Target, an archaeal thiamine-binding protein of the MTH1187 family: MYIGFLIVSPLDKGPSLSRYVKKAVEAVRSSGLEYQVTPMGTVIQSEKLDDIFQCAKAAVEAVRNEGSDRISLTLKVDIRYDRDISMSSKLRSIDEA

Starting design, an 82-residue minibinder: SVEEEMYANFEAAENYMALDIATLKENGFESVEEVIALLEAEIAEDPGDLDSPFDEEFAKIMKLRLIYQKRYFEKLLEKEQS

Predicted complex (target, then binder):
């Protein structure tokens, strides 16, 4: 299992990001991957590493299609082959508010 | 407090967000005060159509992010004035 932490932000739209972040999250949702939205970013997981990258690309494209000309993508992927990992074990502390 | 811990966590993540004041100024947002005012306006907005559990949860989470962003810029403004 691969776990990605995804942040996609338009840089040319000011601090008011909700419209664009929603489009990015909708693209993540449409990918069919398990995901969790947090205030710090979106967690995604898949048995296939390529799915993580394709999902990140789709999120960027969604923000571009909404009208941003300058986009920041941050993707951190936890990759380990010695045991299984899950979103709940990685992100429990972020969403307990 | 919980809010202070959330602010610290957002500050630690600021490099991923790429929404620091230098980036905002490069894109035409000229002052920390202007940025705070825009964030306050968005926090106060009615989220509109909440047709699904997804929309409801997204609106809650996004409001928290905006509050953390506002606190980051308020702290930055405080440093500029001291």
């Amino acid at each position: 299992m691969y776990i990605g932490f995804l942040i996609v932000s338009p840089l040319d739209k000011g601090p008011s990001l909700s419209r664009y972040v929603k489009k990015a999250v909708e693209a993540v949702r449409s990918s069919g991957l398990e995901y969790q939205v947090t205030p710090m970013g979106t967690v995604i997981q898949s048995e296939k590493l390529d799915d993580i990258f394709q999902c990140a690309k789709a999120a960027v494209e969604a923000v571009r299609n909404e009208g941003s000309d300058r986009i920041s993508l941050t993707l951190k992927v936890d990759i380990r082959y010695d045991r299984d990992i899950s979103m709940s074990s990685k992100l429990r502390s972020i969403d307990e508010a | 407090s919980v809010e202070e811990e959330m602010y610290a966590n957002f500050e630690a993540a600021e490099n991923y967000m790429a929404l620091d004041i230098a980036t905002l100024k490069e894109n035409g947002f000229e002052s920390v005060e202007e940025v705070i005012a825009l964030l306050e306006a968005e926090i106060a907005e009615d989220p509109g159509d909440l047709d699904s559990p997804f929309d409801e949860e997204f609106a809650k989470i996004m409001k928290l992010r905006l509050i953390y962003q506002k606190r980051y810029f308020e702290k930055l403004l405080e440093k500029e004035q001291s």

The site spans target strand residues including I7 and S9, the loop from L11 to S16, the helix that follows it, and a second loop carrying P39 and M40. Binder helix 1 lies across the strands and target L11, helix 2 meets target P15, S16 and S18, and helix 3 covers the target helix and P39. All structures and binding outcomes here are computed rather than measured. Each candidate is built on and compared with the parent sequence, the best design up to that point.

The F58P variant is predicted to bind the target less tightly than the parent sequence. F58, in binder helix 3, rests against V21, K22 and V25 of the target helix, and the variant has no reliable bound pose. Proline both removes the aromatic ring and tends to break helices, so either effect could be responsible.

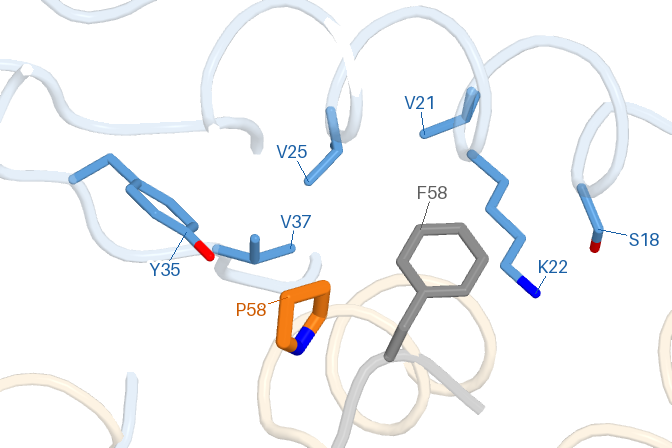
F58P is overlaid on the parent pose near target V21, K22 and V25, with the old side chain gray, the new one orange and target residues blue. The close-ups each come from a single predicted structure, whose polar contacts are dashed; some don't hold up in repeat predictions, and the text doesn't count them.

Carrying L19E, the modelled complex appears less stable than that of the parent sequence. L19, in binder helix 1, makes a nonpolar contact with target L17. The variant cannot be placed with confidence, but a charge beside that leucine is a plausible cost.

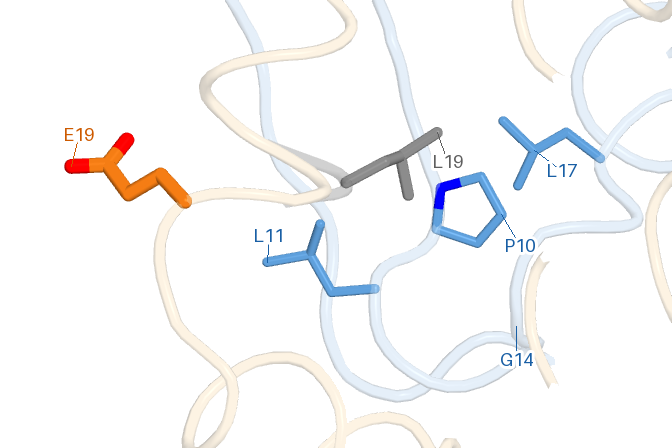
L19E is overlaid on the parent pose near target L11 and L17.

The L19M substitution is predicted to compromise affinity for the target. Methionine keeps the position nonpolar, yet no dependable pose shows whether it retains the contact with target L17. The branched shape of leucine may matter as well as its hydrophobicity.

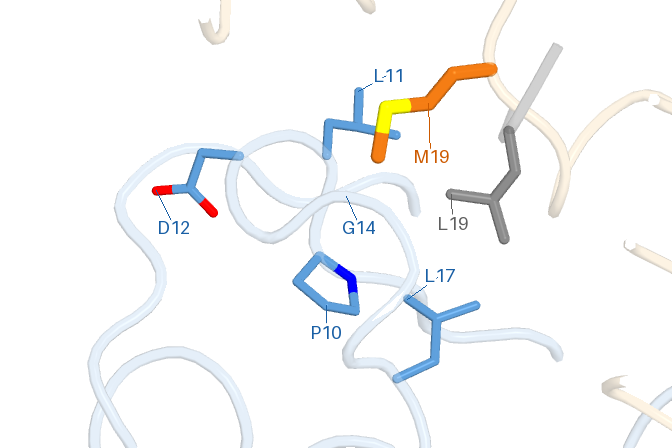
L19M is shown with target P10, L11 and L17.

Computationally, the binder carrying F10Y and D20H binds more favorably than the parent sequence. In helix 1, Y10 keeps the contact that F10 makes with target M40, while H20 lies against target L17, where D20 has no consistent partner. Binder V2 gains contact with target I94, and binder E5 forms a salt bridge with target K90 while nearing the like-charged D78. Binder Y16 loses its backbone hydrogen bond to target T74, and binder L19 and F58 part from target L17 and V25, respectively. A histidine ring probably suits L17 better than a carboxylate does, although neither substitution is tested alone. Both are carried forward.

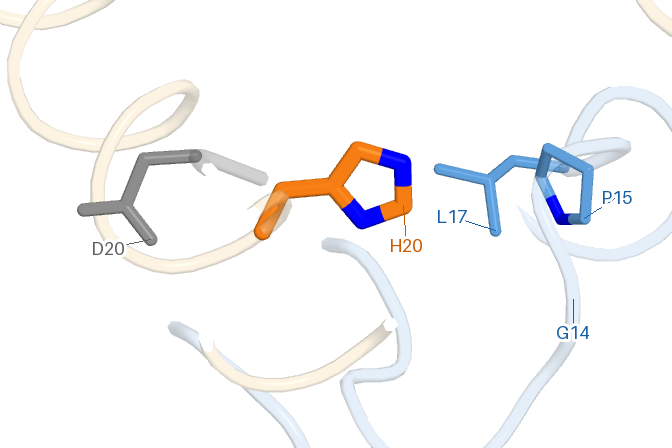
D20H is shown with target G14, P15 and L17.

The E42N variant is expected to bind far less tightly than the new parent sequence. E42, in binder helix 2, hydrogen-bonds to target S16 and S18. Asparagine is shorter and neutral and may be unable to reach both serines, though the variant's placement is uncertain.

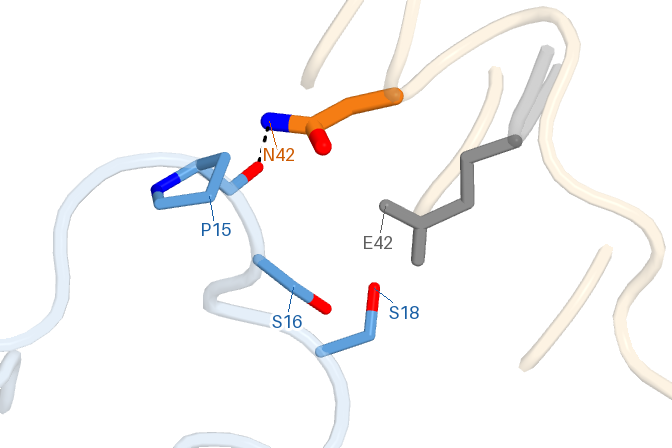
E42N is shown with target P15, S16 and S18.

With T23Y and E42H, the computed complex appears much less stable than that of the parent sequence. Binder T23, in helix 1, sits against target L11, and binder E42 holds the two target serines. No trustworthy pose emerges, and the loss could reflect added bulk beside L11, removal of the carboxylate, or both.

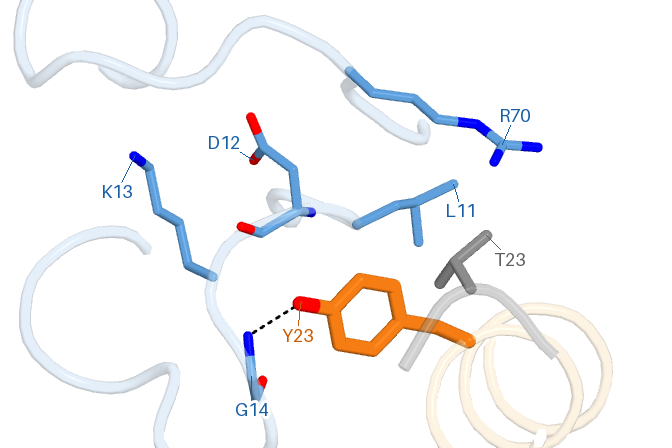
T23Y is shown with target L11, D12 and R70.

The L19F substitution severely compromises predicted affinity. In the current parent sequence, binder L19 contacts target L11. The variant's binding mode is unresolved, but a larger, rigid ring may fit poorly there, in keeping with the earlier preference for leucine over methionine.

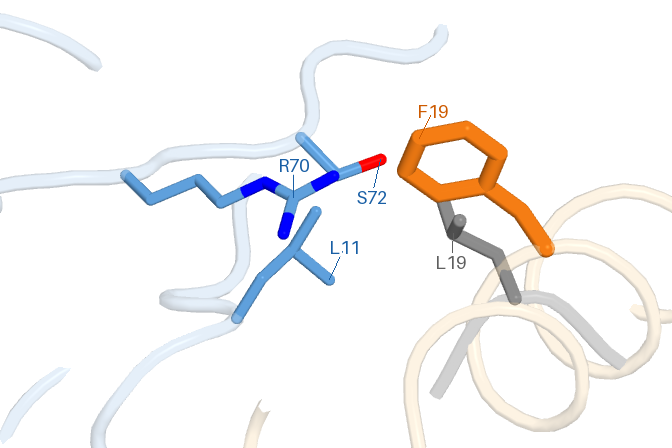
L19F is shown with target L11, R70 and S72.

Computationally, the T23F binder binds far less favorably than the parent sequence. The compact threonine lies against target L11, whereas the phenylalanine variant finds no convincing pose. Room beside this target loop may be too limited for an aromatic ring.

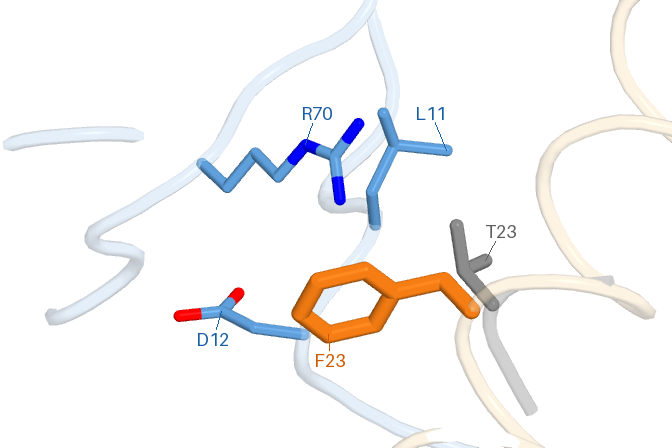
T23F is shown with target L11, D12 and R70.

The candidate combining L24Y and V35Q is predicted to bind much less tightly than the parent sequence. Binder L24 in helix 1 covers target G14 and P15, and binder V35 in helix 2 meets the same proline. Larger or more polar side chains may disrupt this nonpolar cradle, but the new contacts are uncertain and the two effects cannot be separated.

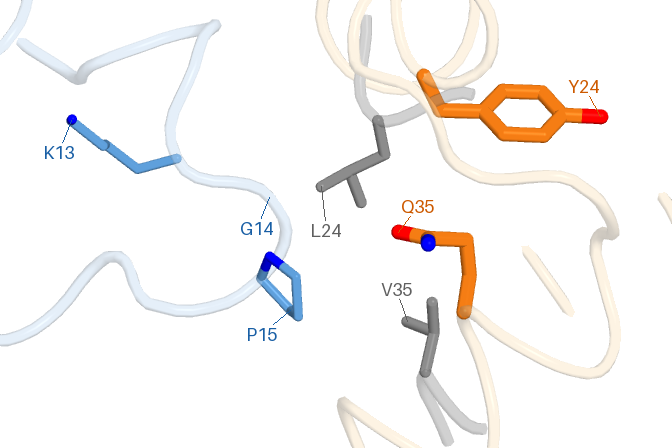
L24Y and V35Q are shown with target K13, G14 and P15.

Carrying E26D and F58N, the modelled complex appears far less stable than that of the parent sequence. Binder E26 in helix 1 forms a salt bridge with target R70, and binder F58 lies on target V21 and K22. Aspartate shortens the acid's reach and asparagine gives up a broad nonpolar surface. Either could contribute, and no reliable pose distinguishes them.

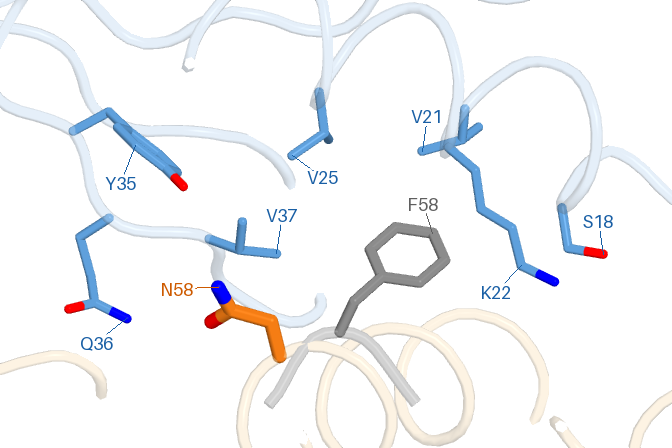
F58N is shown with target V21, K22 and V25.

The T23Y substitution alone lowers predicted affinity. The threonine contact with target L11 gives way to an ill-defined pose. The penalty is milder than with phenylalanine, but both results suggest that this position accommodates large rings poorly.

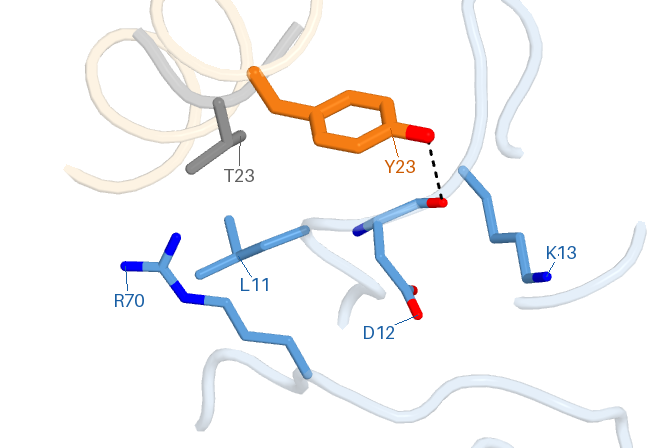
T23Y is shown with target L11, D12, K13 and R70.

Computationally, the N9L binder binds less favorably than the parent sequence. N9, in binder helix 1, touches target F5, and leucine reaches both F5 and M40. Binder Y16 and F58 also gain contacts with target L17 and V25, respectively. These added contacts do not explain the decline.

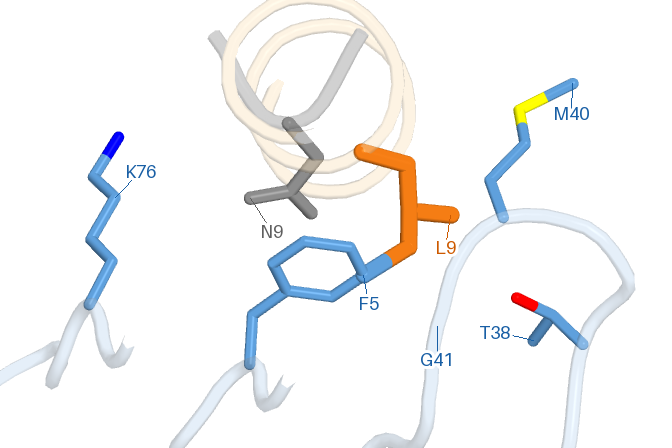
N9L is shown with target F5, M40 and K76.

The A8G variant is predicted to bind more tightly than the parent sequence and is carried forward. A8, in binder helix 1, rests against target K76, which glycine only grazes. Binder F58 regains target V25, binder R65 moves its hydrogen bond from target S9 to the P39 backbone, and binder V2 loses target I94. Removing the methyl group may let the binder settle differently, although the local contact offers no clear explanation.

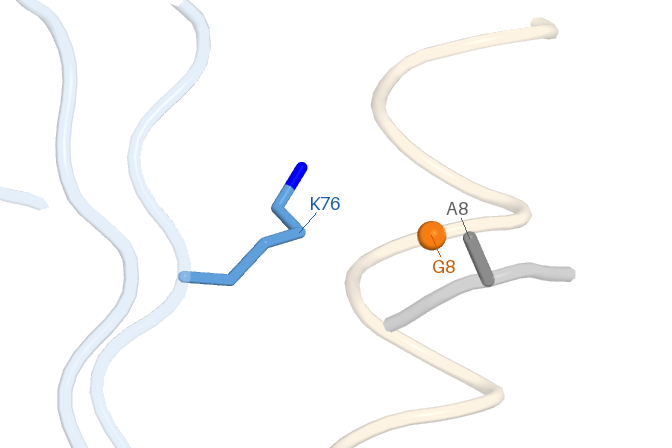
A8G is shown with target K76.

With A13F, the computed complex appears more stable than that of the parent sequence, and the substitution is retained. A13, in binder helix 1, contacts only target M40, whereas phenylalanine spans M40 and I7, probably covering this hydrophobic patch more fully. Binder E42 adds a hydrogen bond to the target S18 backbone, and binder M62 reaches target L17. Binder R65 returns its hydrogen bond from target P39 to S9, and binder N27 loses contact with target D12.

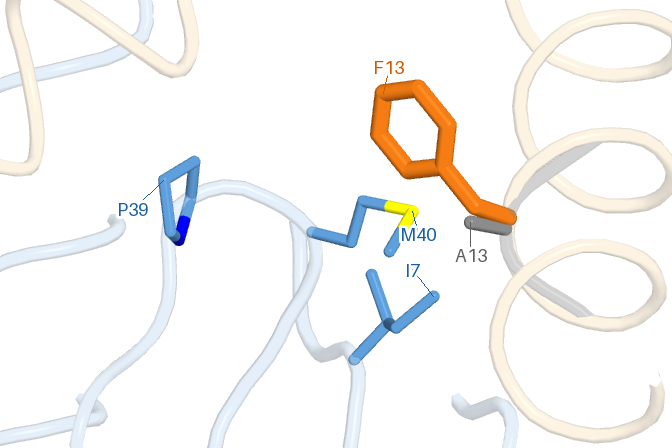
A13F is shown with target I7, P39 and M40.

Together, L19E and L24Y compromise predicted affinity. Binder E19 keeps the contact with target L11 and adds a hydrogen bond to target S72, and binder N27 regains target D12. Binder Y24, however, makes no lasting contact, whereas leucine covers target G14 and P15. The lost packing, or the cost of placing a charge against L11, may outweigh the new bond.

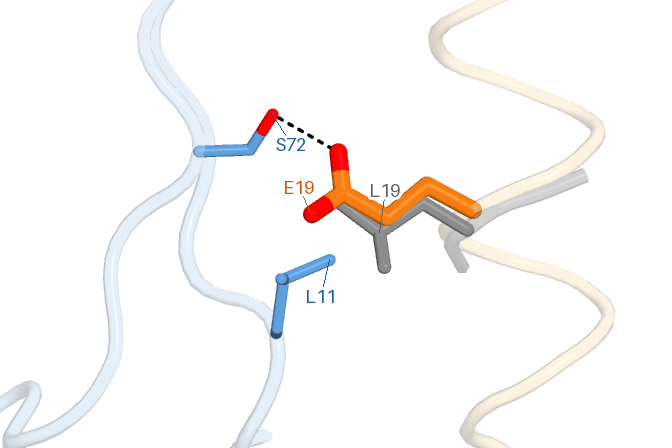
L19E is shown with target L11 and S72.

Computationally, the E5S binder binds comparably to the parent sequence, which is kept. By this stage E5, in binder helix 1, only brushes target K76, and serine makes similarly marginal contact with target K76 and K90. The position seems peripheral to the interface.

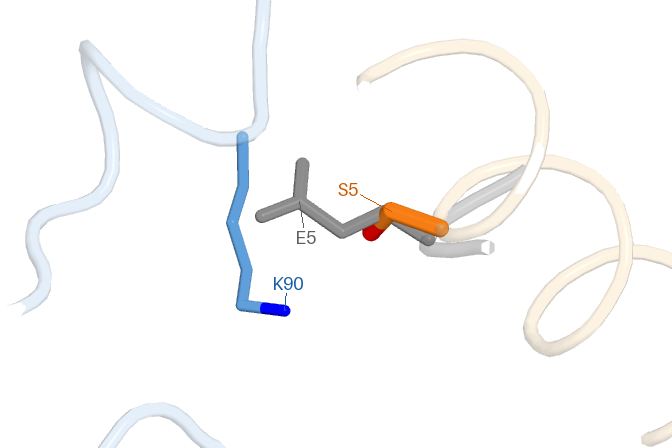
E5S is shown with target K90.

The best design overall carries A8G, F10Y, A13F and D20H, has a confidently modelled interface, and is predicted to bind far better than the starting design. Its sequence is: SVEEEMYGNYEAFENYMALHIATLKENGFESVEEVIALLEAEIAEDPGDLDSPFDEEFAKIMKLRLIYQKRYFEKLLEKEQS

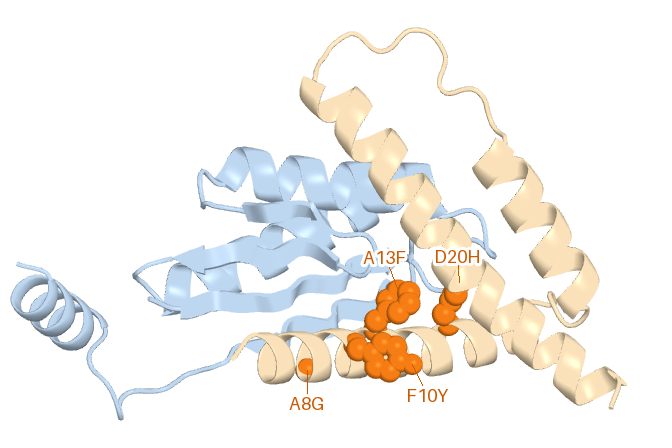
The final complex is shown with the target pale blue, the binder pale orange and the side chains that differ from the start as orange spheres.

Against this target, the predictions favor a binder that matches side-chain size to several nonpolar patches. On helix 1, they favor an aromatic ring at position 13 over target I7 and M40, glycine over alanine at position 8, and the Y10 and H20 pair against target M40 and L17. Beside target L11, they favor leucine at binder position 19 and a compact threonine at 23. Binder L24, F29, V35, L38 and L39 surround target P15 with nonpolar groups, while binder F54, F58 and M62 cover the target helix and binder I61, L64, R65 and Y68 meet target P39. Most of these packing residues are not tested individually.

Among polar contacts, the predictions favor glutamate at binder position 42 for target S16 and S18, and asparagine over leucine at position 9, which hydrogen-bonds to target K76 in the final model. The salt bridge from binder E26 to target R70 also persists, though its contribution is not isolated. The predictions disfavor aromatic rings at binder positions 19 and 23, methionine or glutamate at 19, proline at 58, and the combinations that put tyrosine at 24 or asparagine at 58. Additional contacts alone do not ensure better predicted binding.